Designing a minibinder against a bacterial metal-sulfur cluster biosynthetic enzyme

The starting design is an 87-residue helical minibinder that lays its second and third helices against a largely nonpolar, loop-rich surface of a bacterial metal-sulfur cluster biosynthetic enzyme, possibly one domain of the full protein. Every structure and binding outcome here is computed, not measured.

Target sequence: MEKNLSVEDITQAIANVMHPSIDRSLMDLGMIRDIALTGNTASLSLLLPFPGIPILSFLEKSLKESVIPLGVDLEIKIGQMNQEEIQNFLAMEKEAWKGL

Starting design: SNLFLGLSGYNPEEVFEIIKIQLRWIINTLAMLRKNKIKDEEELDEIEEFLDDLEEEIEEFEDEERKRILRRLLRRARKAVERVRNQ

This is the structural model for those sequences.
């Protein structure tokens, strides 16, 4: 019996992608929304806590690499967090900072 | 730059913390790129433009202690860019 690729498979792969400087996944930080799969193309929204994210291309590369083993292309739409989401993000950043 | 227009709704304490986060992310990510021998000149140019914008914002801070903290991080970030370029 063959298993077909599902949105849950994509979600699990994305859930494993960690922020490079915070000891939290991008999903736990509230940065990932709208995961979808159409054919062999997955898509998601990457929500940003501020207008300028200097590591954006690194985050995009990490997300795309996470689904390469599943054989899908990933399309990423950039979005912005609302105020409640920003406050939750900032609290987690303060709690779980692991970089310099 | 248009980056700083997005910060107009934040109080000075919040702006300080956001800039500190941005600089720490830059420093940490550049260290990882250097460790893995990754270099993309366009990304480095974009990061340097971002650092120039941050410098302008930092120099407008009235709190000298916070300004000094951010200047130190900015210098570390600029050195990190240089290290990645020269690898």
């Amino acid at each position: 019996m063959e298993k077909n690729l599902s949105v849950e498979d994509i979600t699990q792969a994305i859930a494993n992608v960690m922020h490079p400087s915070i000891d939290r996944s991008l999903m736990d930080l509230g940065m990932i929304r709208d995961i979808a799969l159409t054919g062999n193309t997955a898509s998601l929204s990457l929500l940003l806590p501020f207008p300028g994210i200097p590591i954006l291309s690194f985050l995009e590369k990490s997300l795309k690499e996470s689904v390469i083993p599943l054989g899908v292309d990933l399309e990423i739409k950039i979005g912005q967090m609302n105020q409640e989401e920003i406050q939750n993000f900032l609290a987690m950043e303060k709690e779980a900072w692991k970089g310099l | 730059s248009n980056l700083f227009l997005g910060l107009s709704g934040y109080n000075p304490e919040e702006v300080f913390e956001i800039i500190k986060i941005q600089l720490r992310w830059i420093i940490n990510t550049l260290a990882m790129l250097r460790k893995n021998k990754i270099k993309d000149e366009e990304e480095l140019d974009e990061i340097e433009e971002f650092l120039d914008d941050l410098e302008e914002e930092i120099e407008e801070f009235e709190d000298e202690e916070r300004k000094r903290i951010l200047r130190r991080l900015l210098r570390r970030a600029r050195k990190a860019v240089e290290r990645v370029r020269n690898q």

On helix 2, binder I18, I21 and Q22 surround target F50, while binder W25 lies among target H19, F50, I53, I55, F89 and W97. Farther along, binder T29 meets target I55 and binder M32 meets target F58. Helix 3 reaches target G52, P54 and S57. Both chains have an F50. Edits always name binder residues, and each round is compared with the baseline, the best design so far.

Round 1. I21Y+E43Y+R76F replaces an isoleucine packed on target F50 and E93, a glutamate hydrogen-bonded to target S57, and an arginine grazing target L100. The variant is a far poorer predicted binder. No reliable pose emerges. Three new rings may overcrowd the interface, but their effects cannot be separated.

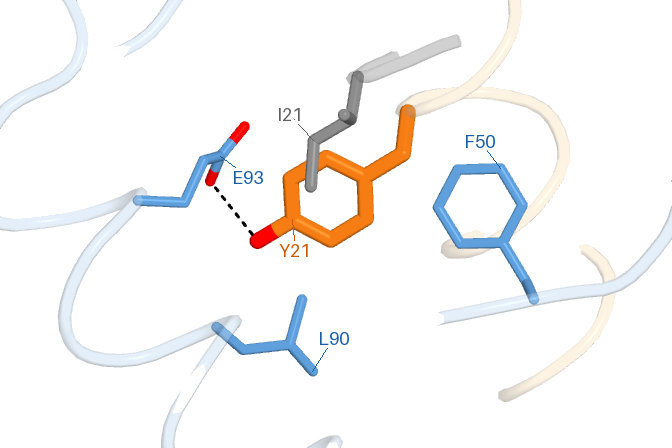
I21Y beside target F50, L90 and E93, with the old side chain gray, the new one orange and target residues blue. These views use one predicted model apiece and draw its polar contacts as dashes; the description keeps to bonds found in a majority of the models.

Round 2. L3F enlarges a helix 1 leucine that only brushes target G52. Predicted binding is about the same. The ring rests on G52, and binder N28 picks up target G99, but these peripheral contacts apparently add little. The edit is not kept.

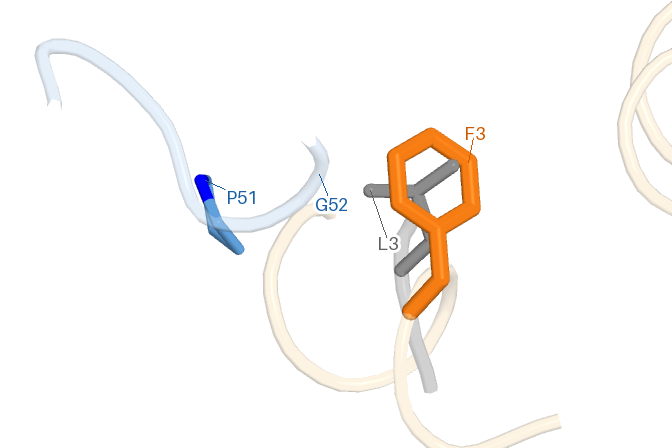
L3F with target P51 and G52.

Round 3. I18W+R24V+I26F alters three helix 2 residues, which lie against target F50, W97 and P54, respectively. The combination is expected to hurt greatly. The complex cannot be modelled with confidence. Perhaps the rings are too bulky, or valine is too short to reach W97.

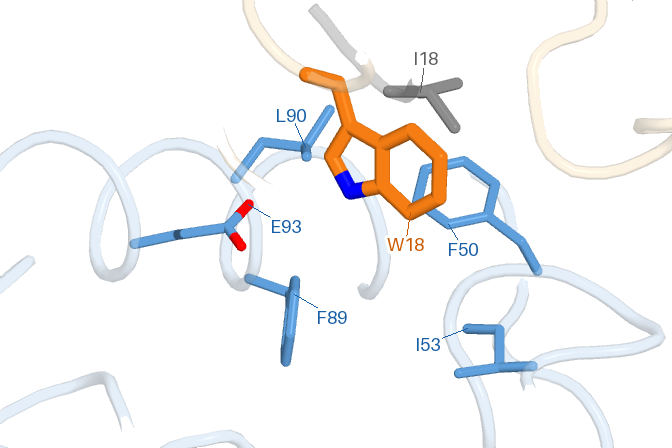
I18W with target F50, I53, F89, L90 and E93.

Round 4. I27G removes a side chain in light contact with target L100. This is computed to be unfavorable, and the binder's placement becomes uncertain. So faint a contact hardly explains the result; glycine's flexibility may destabilize the middle of helix 2.

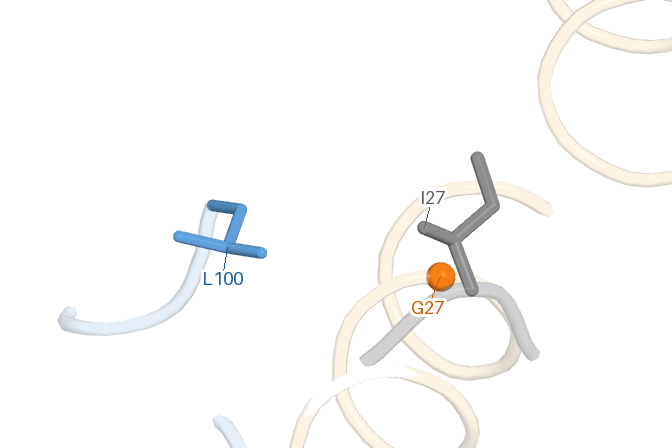
I27G with target L100.

Round 5. F50R puts a charge in place of the binder ring that covers target G52 and P54. The variant is expected to be a weaker binder. It has no dependable pose, plausibly because a flexible, charged side chain is a poor substitute for a flat, nonpolar face against proline.

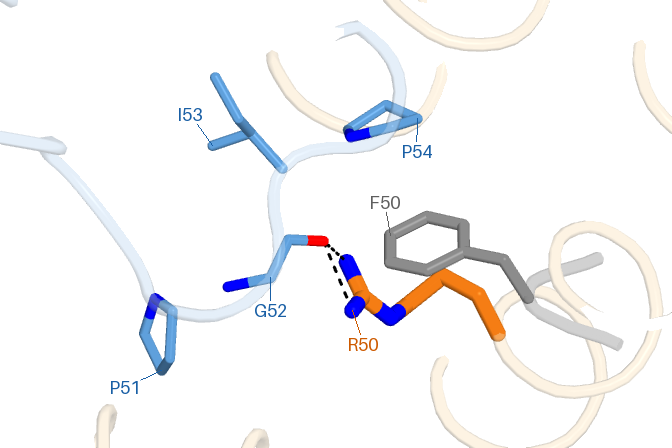
Binder F50R with target P51, G52, I53 and P54.

Round 6. Y10R+I21V+F50I changes a loop tyrosine skimming target P49 and I86, the isoleucine on target F50 and E93, and the ring on target G52 and P54. The result is a poorer predicted binder. R10 grazes target Q83 and I86, and V21 adds target F89 and L90. I50 keeps G52 but loses P54, which binder I47 now touches. Losing the ring on P54 may outweigh the gains, though no edit is isolated.

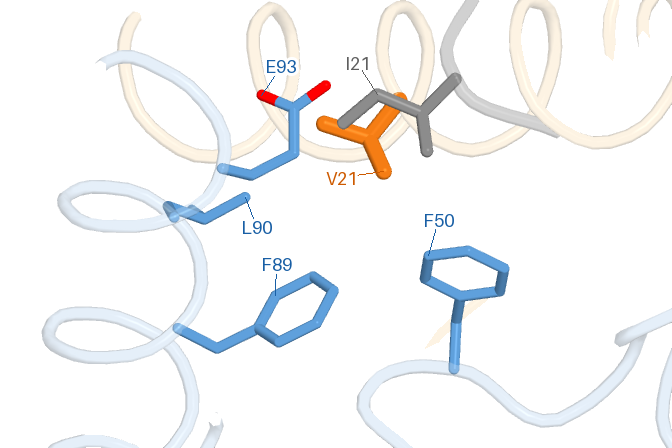
I21V with target F50, F89, L90 and E93.

Round 7. Y10F+R24E+F50M strips the hydroxyl from the tyrosine near target P49 and I86, reverses the charge on target W97, and replaces the ring on target G52 and P54. Together these edits are expected to hurt. No trustworthy pose results. Arginine can stack favorably on tryptophan in a way glutamate cannot, which offers one possible reason.

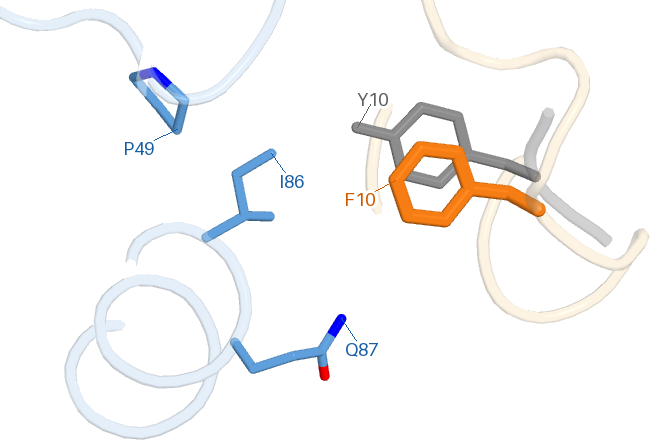
Y10F, laid onto the earlier design's pose, with target P49, I86 and Q87.

Round 8. R24I+F50Y+R76K again edits the residues on target W97 and on target G52 and P54, along with the arginine near target L100. The set is computed to be strongly unfavorable, and leaves no clear pose to inspect. Tyrosine preserves the ring, so losing R24 is a suspect, although the added hydroxyl or K76 could also matter.

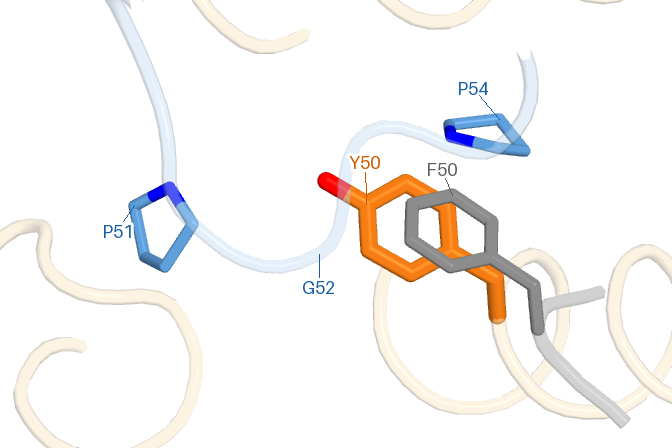
Binder F50Y with target P51, G52 and P54.

Round 9. L3I+Y10I+I26V changes the light contacts with target G52 and with target P49 and I86, and shortens the residue packed on target P54. This design is expected to be a weaker binder. I3 brushes target P51 and G52, I10 makes no lasting contact, and V26 still meets P54. Reduced nonpolar coverage may be the cost.

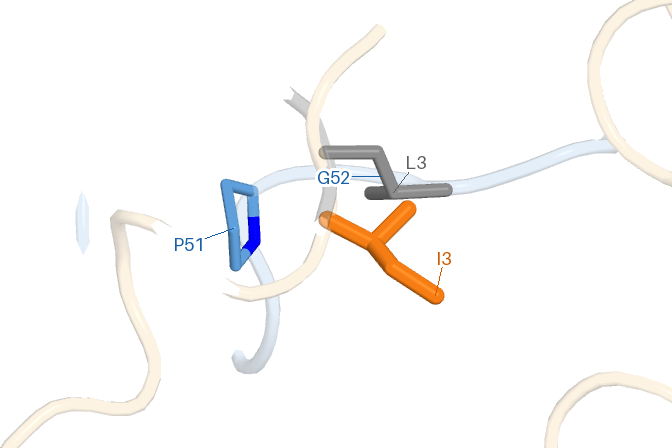
L3I with target P51 and G52.

Round 10. I26T changes only the isoleucine on target P54. The edit is expected to hurt. Threonine scarcely reaches the proline, although binder I21 gains target L90. Together with round 9, this suggests that P54 is best covered by a full-length aliphatic side chain.

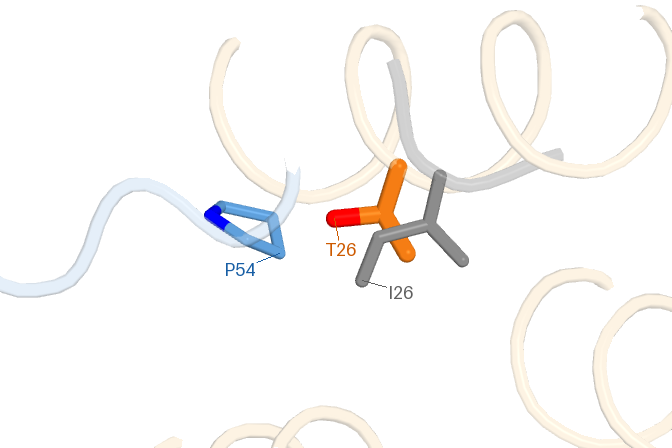
I26T with target P54.

Round 11. E43F exchanges the glutamate hydrogen-bonded to target S57 for a ring. The variant is a better predicted binder and becomes the baseline. F43 packs on target I55 and F58, and binder E46 takes over the bond to S57. Binder D40 forms a salt bridge with target K61 and binder Y10 meets target P51, while binder N28 loses its bond to target S21. The gain probably comes from covering nonpolar surface while a neighbor satisfies the serine. Tyrosine here in round 1 came with other edits, so that result says little about rings at this position.

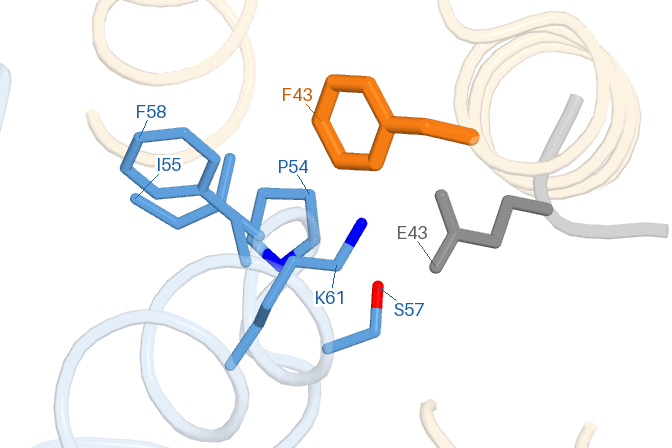
E43F with target P54, I55, S57, F58 and K61.

Round 12. In this baseline, L3N+Q22D+T29V replaces a leucine on target G52, a threonine on target I55 and F58, and a glutamine that packs on target F50 and P54 and hydrogen-bonds to the backbone of P51 and G52. The combination is computed to be unfavorable. N3 loses contact, D22 retains only P54, and V29 adds target P20. Binder N28 regains its bond to target S21, but binder W25 leaves target F50 and binder F43 leaves target I55. Poorer coverage of the target's F50 to I55 loop is a likely cause.

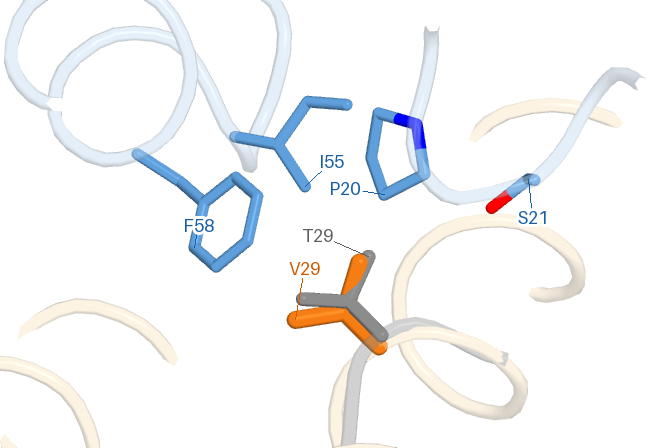
T29V with target P20, S21, I55 and F58.

Round 13. M32I swaps the methionine on target F58 for a shorter, branched residue. It is expected to help greatly, and joins E43F in the baseline. I32 packs on target P20 instead. Binder W25 gains target S21 and I22 while giving up W97 and a hydrogen bond to E93, and binder N28 bonds to target S21 again. The more rigid side chain may seat helix 2 better against the loop around P20.

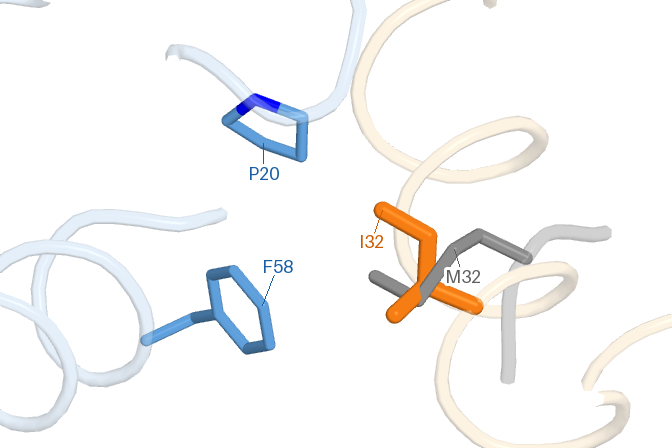
M32I with target P20 and F58.

Round 14. E17L+Q22N+T29V alters a glutamate with no steady contact, the glutamine on target F50, P54 and the G52 backbone, and the threonine on target I55 and F58. The variant is a poorer predicted binder. L17 stays out of contact, N22 holds only P54, and V29 adds target P20. Binder W25 loses target I22, and binder N28 loses a bond to the backbone of target K98. As in round 12, binder F43 leaves target I55, hinting that valine at 29 interferes with it.

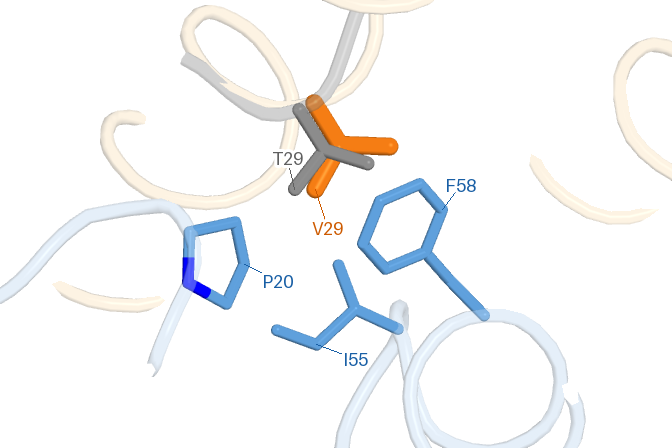
T29V with target P20, I55 and F58.

Round 15. Q22N+T29A+A31K edits the same glutamine and threonine, plus an alanine with no steady target contact. This design is expected to be a stronger binder, and all three edits enter the baseline. N22 packs on target F50 and P54 without the backbone bond, A29 meets target P20 and F58, and K31 hydrogen-bonds to the backbone of target L100. Binder N28 shifts its backbone bond from target K98 to G99, and binder W25 bonds to target E93 again. Because Q22N also appeared in round 14, a closer fit at 29 or the new lysine bond is the likelier explanation, though neither is tested alone.

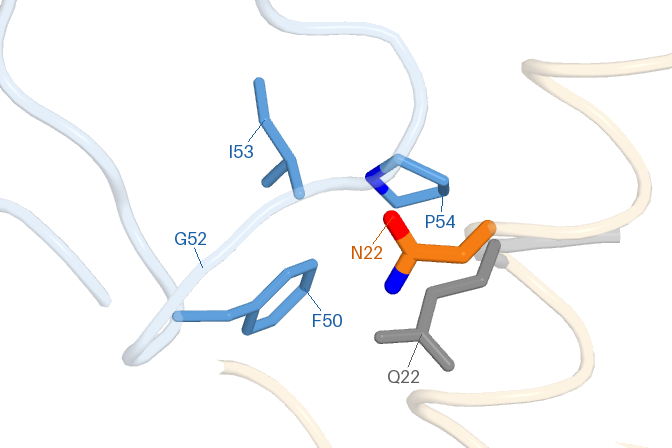
Q22N with target F50, G52, I53 and P54.

Round 16. E48K reverses a helix 3 charge that makes no steady target contact. It is computed to be roughly neutral and is not adopted. The lysine also stays clear of the target, which probably explains the result, although binder N22 loses target F50.

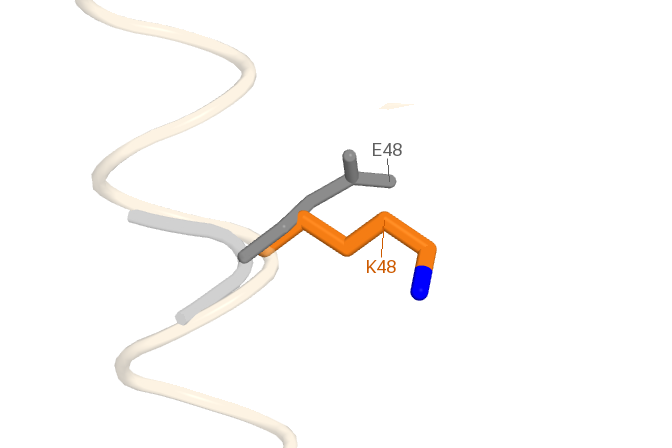
E48K, with no target residue close enough to be drawn.

Round 17. W25D replaces the tryptophan that packs on target H19, S21, F50, I53, I55 and F89 and hydrogen-bonds to E93. Predicted binding is about unchanged, so the baseline stands. D25 touches target I55 and bonds to target S21, as does the backbone of binder R24. These bonds may compensate in part, but the contacts do not explain why losing so much packing costs so little.

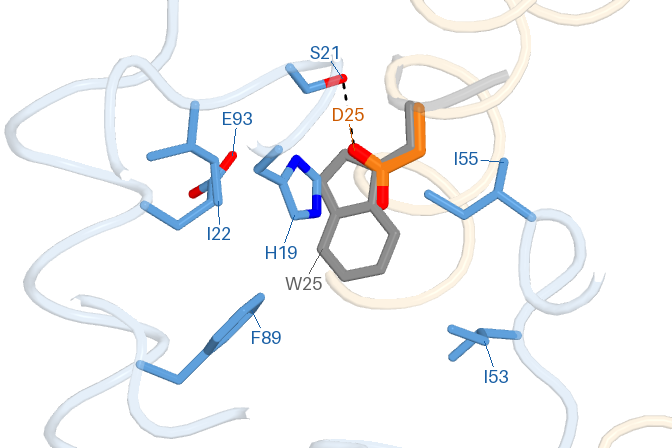
W25D with target H19, S21, I22, I53, I55, F89 and E93.

The best design is that of round 15, carrying Q22N+T29A+A31K+M32I+E43F. It is a far better predicted binder than the start, and its interface is modelled with confidence.

Final design: SNLFLGLSGYNPEEVFEIIKINLRWIINALKILRKNKIKDEEFLDEIEEFLDDLEEEIEEFEDEERKRILRRLLRRARKAVERVRNQ

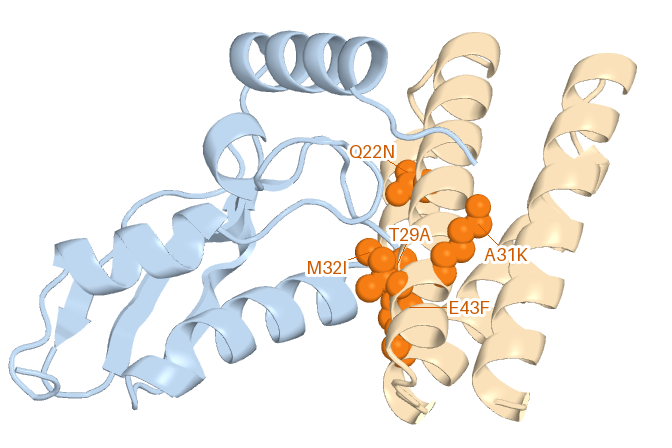
The final complex, with the target pale blue, the binder pale orange and side chains that differ from the start as orange spheres.

For this target, the predictions favor close nonpolar packing bordered by polar bonds. The clearest evidence supports isoleucine at binder 32, against target P20 and F58, and phenylalanine at 43, against target I55 and F58. Target P54 is best served by isoleucine at binder 26 and phenylalanine at binder 50. Binder I18 and I21 cover target F50, and binder R24 lies on target W97, though these were edited only in combinations. Alanine at 29 and lysine at 31 are favored as part of a set with N22. Around the rim, binder N28, D40 and E46 supply polar partners for target S21, K61 and S57.

The predictions argue against glycine at binder 27, threonine at 26 and arginine at 50, and less directly against valine at 29, replacing R24, or adding several large rings at once. Phenylalanine at 3, lysine at 48 and even aspartate at 25 make little computed difference, so the extent of a residue's contacts is an unreliable guide to its importance.